Student: The target is an acyl carrier protein from Pseudonocardiaceae, and its largely helical site mixes methionine and aromatic rings with charged side chains. How can an antibody Fv cover the greasy parts without stranding those charges away from water?

The target sequence: MGQGGTPGRDDIVAILAGLDGRSADDVPERIESMELAWLVHQVEQRYGVRVELDEDQYGRMTTVSGAADVLREAIGTT

The starting Fv: VH: QVQLVQSGAEVKKPGASVKVSCKASGYTFTLHFLHWVRQAPGQGLEWMGYIDPEDGNAKYNEKFKGKATMTSDTSASTAYMELSSLRSDDTAVYYCARMSLFSFALDYWGQGTTVTVSS VL: DIVMTQSPSTLSASVGDRVTITCKASQSIDNLLAWYQQKPGKAPKLLISDTDRLESGVPSRFSGSGSGTEFTLTISSLQPDDFATYFCQQLSKSLSTFGQGTKLEIK

In silico complex, binder last:
């Protein structure tokens, strides 16, 4: 799951749910600072990539929708 | 450039309180959790907790619940930690440190605030 | 609570030596492990995050490895600037702990 592609919205929600064991249905759209660190860590581990972003890109990752867009852009160019 | 500038050294008597400040600059204050870490003389680092400046919620190491109170003022880009009912074993250097956005690590640290509690 | 145990507590070494410092977690920490360097009178400085991610500006002679419960910091060829105390840290949303530190001294 998640190898060889980029994470979609459902993948991101599943990763965030894994941080504290909550249901995917309970994952809010807003991503907190520690959740963002968890997300980036999990994406790098699961997709075998290095994710290096500037501050504007990080700012867009404060929502699930924004994170999906940023990660698709960042991983798609590698 | 990211900077965390802490308030100056404090000398207090047992039973008093102290409030340490940590002024942030060079980044978006509300995007990063701020952690507090203490170091007693000649000792290692001890994690005290963090605050989310976005909503003011704090998480404390159980050891420091009731001792430490963490707050922030987003309009001043400043975090605070108040220590109450000071004892001599509260003598330490107290650091604020910023959590990285993409890793579970503290990437920038304040210079530290020495709090000395003596009778 | 997750206990982080470093070994050795004190290490004597010479310039040019390969140095390894170990950090053991009392339970698995999902590779959420950081290493810090601290010199006397100074704040700690982040060297490595997520077990093996070298922080920008940190010399490449520093490296990290490990998984599960056992992690290492390696300095491949010790330089005079590297004599300091080193700390590991695990950090999660609910709890963080530091190892007790390893003082690296000139032999």
């Amino acid at each position: 799951m998640g190898q060889g592609g980029t994470p979609g919205r459902d993948d991101i929600v599943a990763i965030l749910a894994g941080l504290d064991g909550r249901s995917a249905d309970d994952v809010p759209e807003r991503i907190e600072s520690m959740e963002l660190a968890w997300l980036v860590h999990q994406v790098e581990q699961r997709y075998g990539v290095r994710v290096e972003l500037d501050e504007d890109q990080y700012g867009r990752m404060t929502t699930v929708s924004g994170a999906a867009d940023v990660l698709r852009e960042a991983i798609g160019t590698t | 450039q990211v900077q965390l500038v802490q308030s100056g050294a404090e000398v207090k008597k047992p039973g008093a309180s102290v409030k340490v400040s940590c002024k942030a600059s060079g980044y978006t204050f509300t995007l990063h959790f701020l952690h507090w870490v203490r170091q007693a003389p000649g000792q290692g680092l001890e994690w005290m907790g963090y605050i989310d400046p976005e909503d003011g919620n704090a998480k404390y190491n159980e050891k420091f619940k009731g001792k430490a109170t963490m707050t922030s003022d987003t309009s001043a880009s400043t975090a605070y930690m108040e220590l109450s009912s000071l004892r001599s074993d509260d003598t330490a250097v107290y650091y604020c440190a910023r959590m990285s956005l993409f890793s579970f690590a503290l990437d920038y640290w304040g210079q530290g605030t020495t709090v000395t509690v003596s009778s | 609570d997750i206990v982080m145990t470093q070994s050795p507590s004190t290490l004597s070494a010479s310039v040019g030596d390969r140095v390894t410092i170990t950090c053991k977690a009392s339970q698995s920490i999902d590779n959420l492990l950081a290493w810090y360097q601290q010199k006397p009178g100074k704040a700690p400085k982040l060297l490595i995050s997520d077990t093996d991610r070298l922080e920008s500006g940190v010399p490449s002679r520093f490296s990290g490895s490990g998984s599960g419960t056992e992690f290492t910091l390696t300095i491949s060829s010790l330089q005079p600037d590297d004599f300091a105390t080193y700390f590991c840290q695990q950090l999660s949303k609910s709890l963080s702990t530091f190892g007790q530190g390893t003082k690296l001294e000139i032999k």

Tutor: We can compare variants, each against the current lead. All structures and binding outcomes here are computed, not measured. Numbering is sequential along each chain rather than by an antibody scheme. Binder residues carry VH or VL, and the rest belong to the target.

Student: VL R53 forms a salt bridge with E44 and lies near R50. If you tried VL R53T, what would you anticipate?

Tutor: A decline in predicted binding, so the lead stays. The variant can't be placed reliably on the target. My inference is that pairing with E44 is worth more than escaping the like charge of R50.

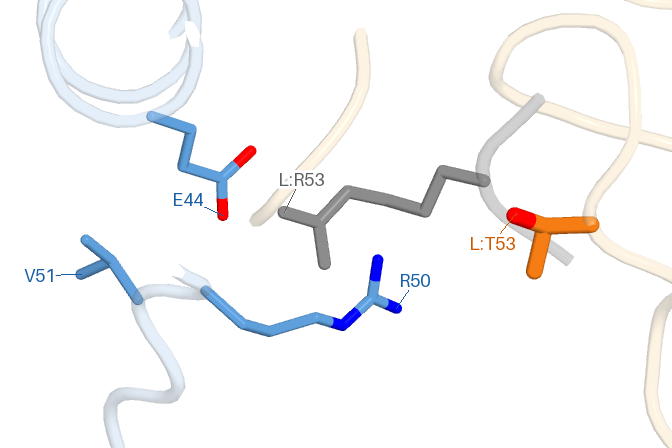
VL R53T beside E44, R50 and V51, with the old side chain gray, the new one orange and target residues blue. In every panel, a dashed line is a polar contact in that particular model; the discussion ignores those that don't recur across predictions.

Student: VL S92 only grazes M34. Suppose VL S92L is introduced. What happens to binding?

Tutor: Probably little change, by the prediction, and the edit isn't kept. Leucine rests against W38, but VL L32 loses that ring and VL D30 loses its backbone hydrogen bond to H41. The gains and losses may cancel.

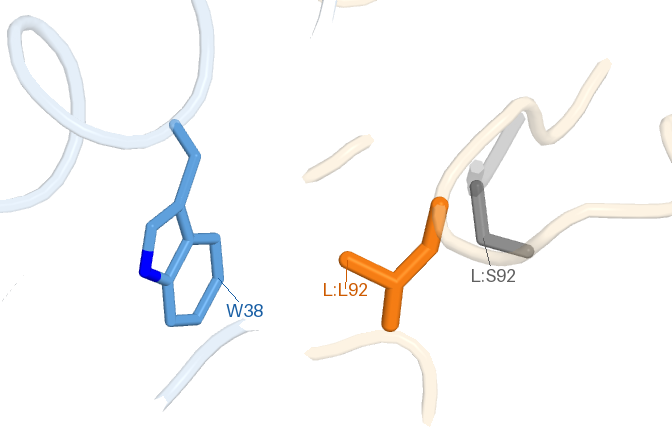
VL S92L beside target W38.

Student: VH D52, in CDR-H2, has no lasting contact with the target. Would dropping VH D52L mean missing a better binder?

Tutor: Yes, it is predicted to bind better, and it becomes the current lead. The leucine finds no regular partner either, though VH F102 now meets D54. The contacts don't really explain the gain.

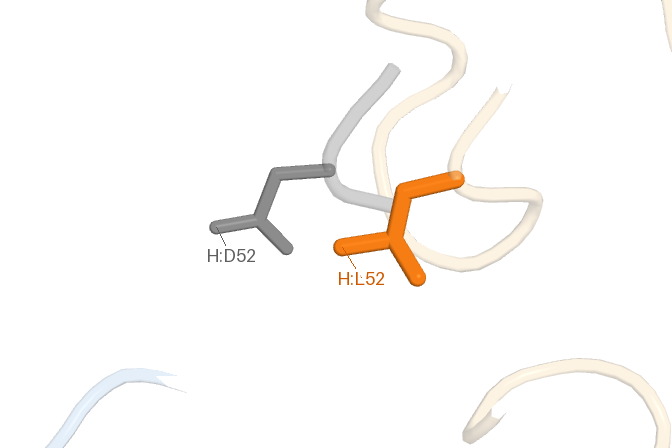
VH D52L, with no target residue close enough to draw.

Student: VH F104 lies against M34, A37 and W38, while VL D30 touches W38 and makes a backbone hydrogen bond to H41. After VH F104R/VL D30W, does binding go down?

Tutor: Yes, predicted binding falls steeply, and neither edit stays. There is no dependable structure to inspect. Arginine may put a charge into a nonpolar patch, and tryptophan may crowd its neighbours, but this round can't separate the two.

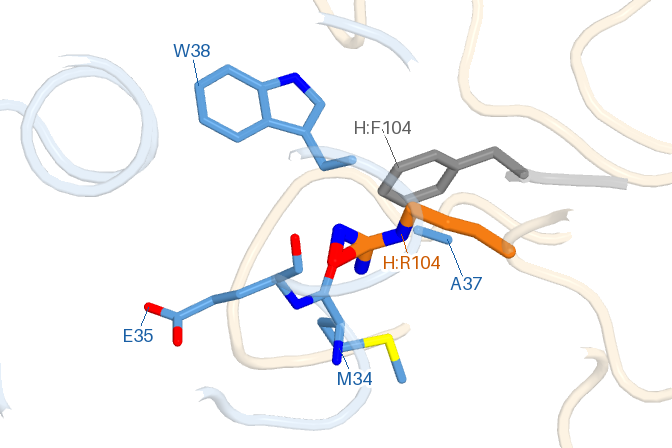
VH F104R beside target M34, E35, A37 and W38.

Student: VH T28 hydrogen-bonds to E55 through both backbone and side chain. What's the verdict on VH T28S?

Tutor: Neutral, with modelled binding about level, so threonine stays. Serine preserves both bonds, although VH L31 loses touch with E55. The shared hydroxyl seems to matter more than threonine's methyl group.

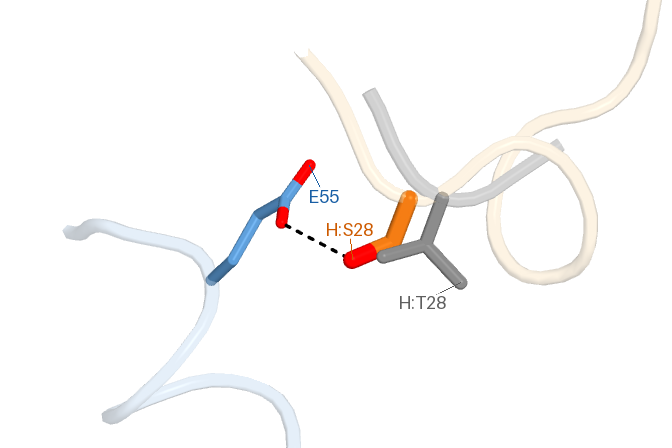
VH T28S beside target E55.

Student: VH Y27 brushes E55, and VH L101 leans on Y58. Does VH Y27L/VH L101T outperform the current lead?

Tutor: No, they are predicted to perform alike, and the lead is unchanged. The binder shifts position. VH T101 meets A37 and V40, with a backbone hydrogen bond to H41 and a hydrogen bond to E44, while VH L27 has no consistent partner. VH T30 takes over bonding to E55 from VH T28. It looks like an even trade between two arrangements.

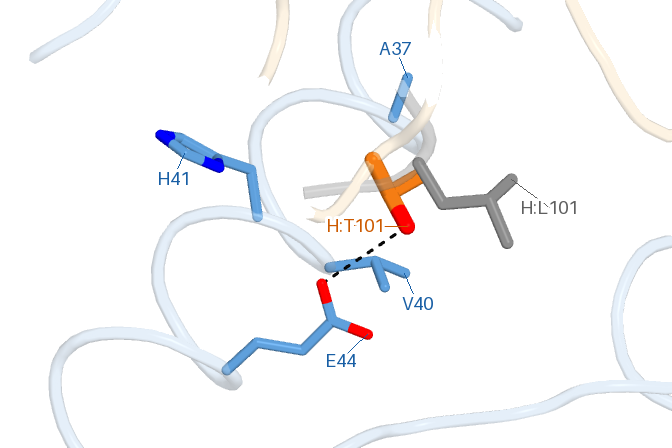
VH L101T near target A37, V40, H41 and E44, with the old binder laid onto the new pose.

Student: VH L31 sits against E55 and Y58, and VH F104 covers M34, A37 and W38. What would you expect from VH L31R/VH F104N?

Tutor: A large decline in computed binding, so we pass over it. No trustworthy complex emerges. Both edits exchange hydrophobic surface for polar groups that are costly to bury. Both variants lacking VH F104 fare badly, which suggests the ring matters, but each carries a second edit.

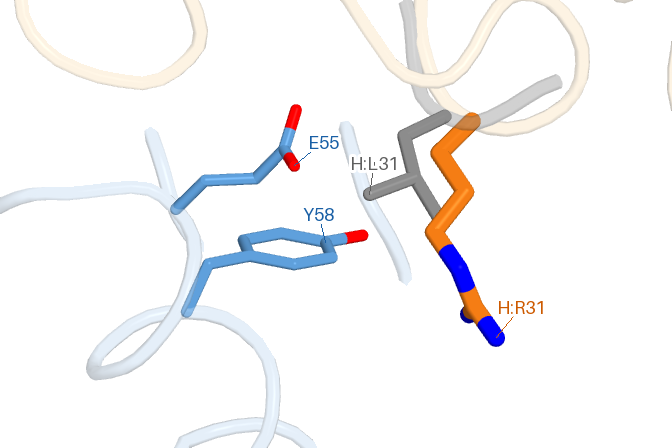
VH L31R near target E55 and Y58, with the variant laid onto the earlier design's pose.

Student: Suppose we introduce VH L31N/VH S103F, changing that same leucine by E55 and Y58 and a CDR-H3 serine that skims A37. What happens?

Tutor: Binding is expected to weaken greatly, and the lead stands. Where this variant sits is uncertain. Asparagine may give up useful packing, or phenylalanine may not fit where serine does.

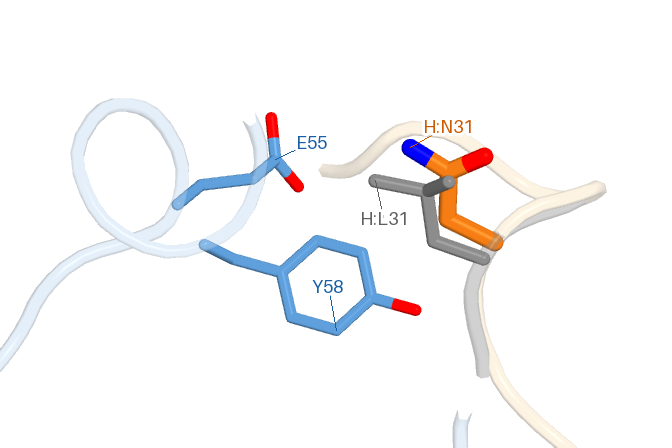
VH L31N near target E55 and Y58, with the variant overlaid on the earlier design's pose.

Student: VL D30N swaps an acid for its amide at the CDR-L1 position contacting W38 and H41. If I drop it from the panel, do I miss a better binder?

Tutor: No, drop it; predicted binding declines sharply. Asparagine makes only glancing contact with W38, the backbone hydrogen bond to H41 is gone, and VH F102 leaves D54. Aspartate's charge may help position this loop beside the histidine, so matching its shape isn't enough.

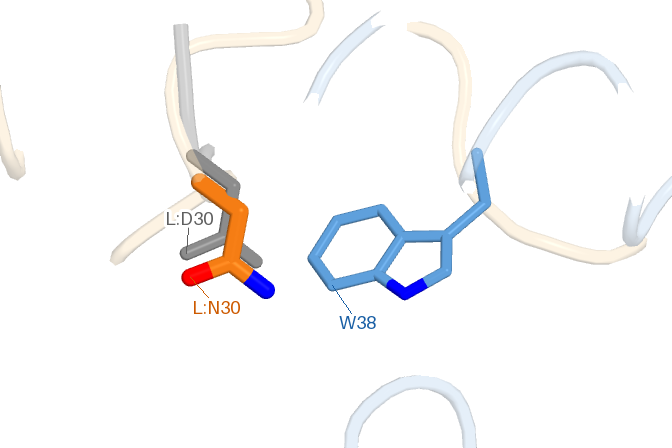
VL D30N beside target W38.

Student: VH L31A shortens the CDR-H1 side chain lying on E55 and Y58. Does binding go down?

Tutor: Yes, a long way in the prediction, so leucine stays. No convincing placement is found, but this time the position changes alone. Together with the arginine and asparagine variants, that suggests a need for a sizeable nonpolar side chain against Y58.

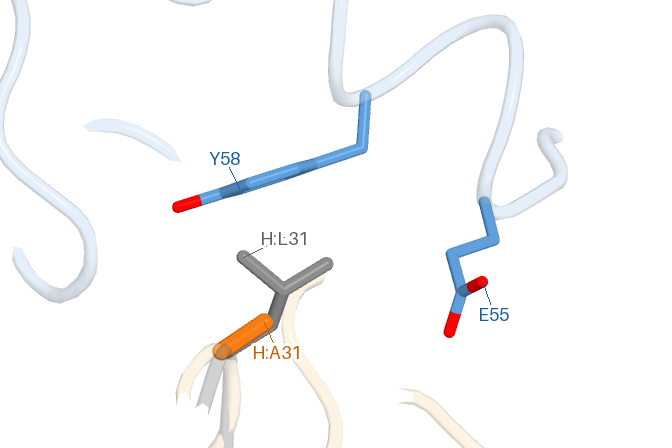
VH L31A near target E55 and Y58, with the variant laid onto the earlier design's pose.

Student: VH F33 contacts S33 and M34, and VL K93, in CDR-L3, also touches M34. What's the verdict on VH F33P/VL K93F?

Tutor: Favourable: predicted binding improves greatly, and both edits join the current lead. Proline keeps S33 and M34, while VL F93 spreads across L19, M34 and E35. VH L52 now reaches E32 and M34, and VH E54 hydrogen-bonds to the backbone of S33. Some contacts go, including VL D30 with W38 and VL D50 with H41. A ring plausibly suits the greasy L19 and M34 better than lysine does, and proline may reshape CDR-H1, but neither edit can claim the gain alone.

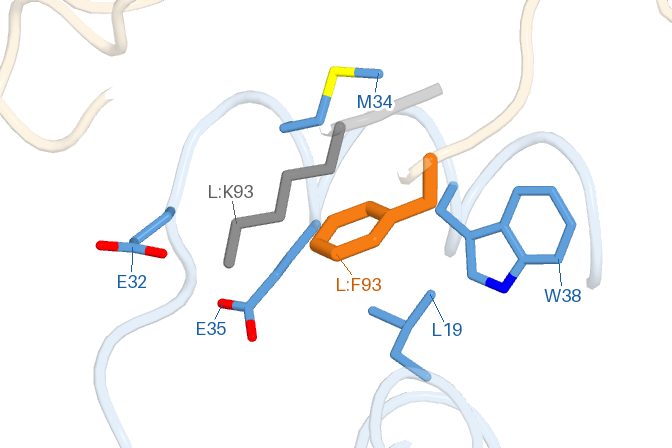
VL K93F beside target L19, E32, M34, E35 and W38.

Student: In this lead, VL D50 in CDR-L2 forms a salt bridge with R50 but sits near the like charge of E44. Does VL D50F bind better?

Tutor: No, the predictions are about equal, so aspartate remains. The ring settles against H41, and VH H32 gains a hydrogen bond to E55. New contacts and relief from repulsion may just repay the lost salt bridge.

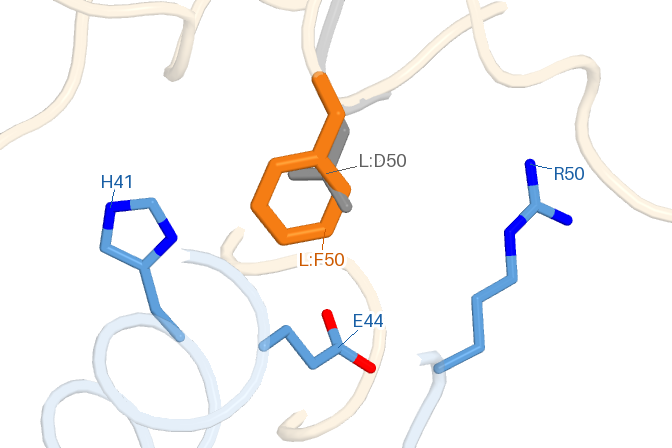
VL D50F beside target H41, E44 and R50.

Student: VH L52 rests on E32 and M34, and VL N31 lightly touches H41 and Q45. What do you anticipate for VH L52F/VL N31P?

Tutor: A large predicted decline, and neither is carried forward. VH F52 contacts S33 instead, VH E54 loses its hydrogen bonds to that serine, and VL P31 has no stable contact. The bulkier ring may displace VH E54, though proline could also distort CDR-L1.

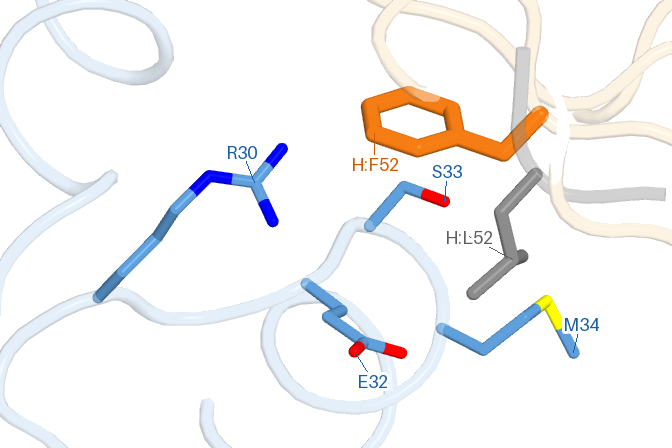
VH L52F beside target R30, E32, S33 and M34.

Student: VH F102, in CDR-H3, presses against L53 and Y58. Suppose we make VH F102S. What happens to binding?

Tutor: It is predicted to improve, making this the current lead. Serine only skims V40, E44, V51, E52 and Y58, but VH H32 now lies against E55 and hydrogen-bonds to it, and VH L101 reaches L36. Removing the ring may let neighbouring residues settle better. Similar gains appear with VL D50F without a benefit, however, so they are at most part of the explanation.

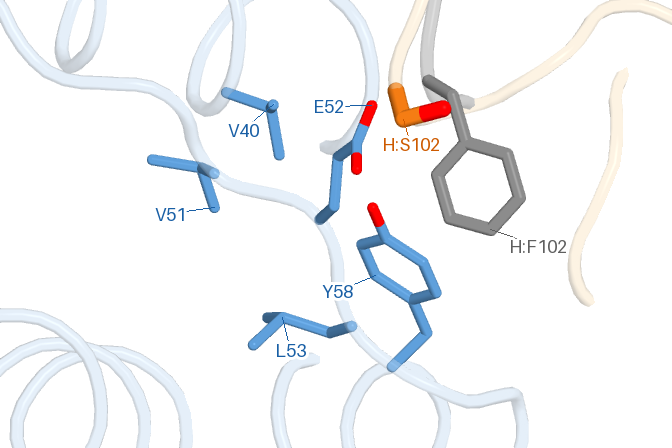
VH F102S beside target V40, V51, E52, L53 and Y58.

Student: VL F93 now touches L19, M34, E35 and W38. Does VL F93H outperform the current lead?

Tutor: No, modelled binding is much the same, and phenylalanine stays. Histidine retains L19 and M34, which suggests that a flat ring over those residues does most of this position's work.

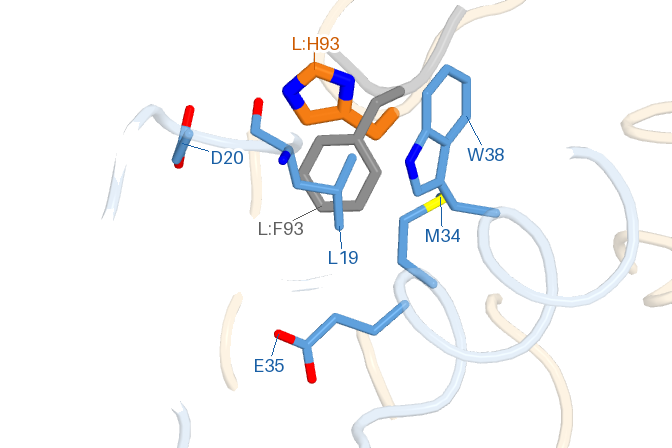
VL F93H beside target L19, D20, M34, E35 and W38.

Student: Which design ranks highest overall?

Tutor: The one carrying VH F33P/VH D52L/VH F102S/VL K93F, which is predicted to bind far better than the start and has a confidently modelled interface.

Its sequence: VH: QVQLVQSGAEVKKPGASVKVSCKASGYTFTLHPLHWVRQAPGQGLEWMGYILPEDGNAKYNEKFKGKATMTSDTSASTAYMELSSLRSDDTAVYYCARMSLSSFALDYWGQGTTVTVSS VL: DIVMTQSPSTLSASVGDRVTITCKASQSIDNLLAWYQQKPGKAPKLLISDTDRLESGVPSRFSGSGSGTEFTLTISSLQPDDFATYFCQQLSFSLSTFGQGTKLEIK

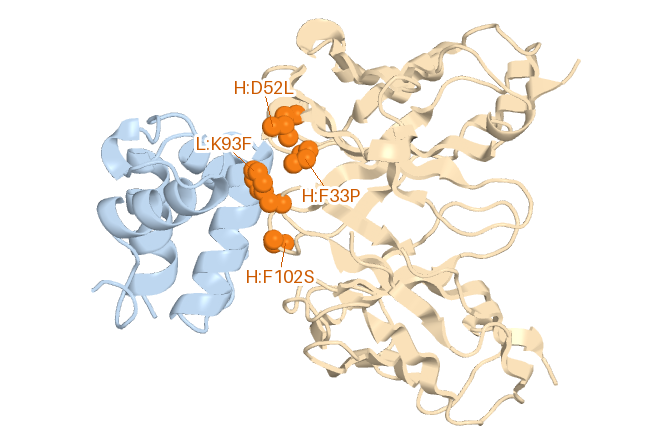
The whole final complex, with the target pale blue, the binder pale orange and side chains that differ from the start as orange spheres.

Student: So what does this target want from a binder?

Tutor: The predictions favour nonpolar cover around M34, supplied by VH P33, VH Y50, VH L52, VH M99 and VH F104, with a ring at VL 93 extending to L19. VH F104 and VL L32 cover W38, while VH L31 and VH L101 meet Y58. Of those last two leucines, VH L31 has the clearer support.

Around that core, they favour matched polar partners: a hydroxyl at VH 28 for E55, aspartate at VL 30 by H41, and arginine at VL 53 for E44. At VH 102, small serine is preferred to phenylalanine, even though the ring makes closer contact.

They argue against shrinking VH L31 or removing the charges of VL D30 and VL R53. More tentatively, since the edits come in pairs, they disfavour polar replacements for VH F104 and bulky rings at VH 52 or VH 103.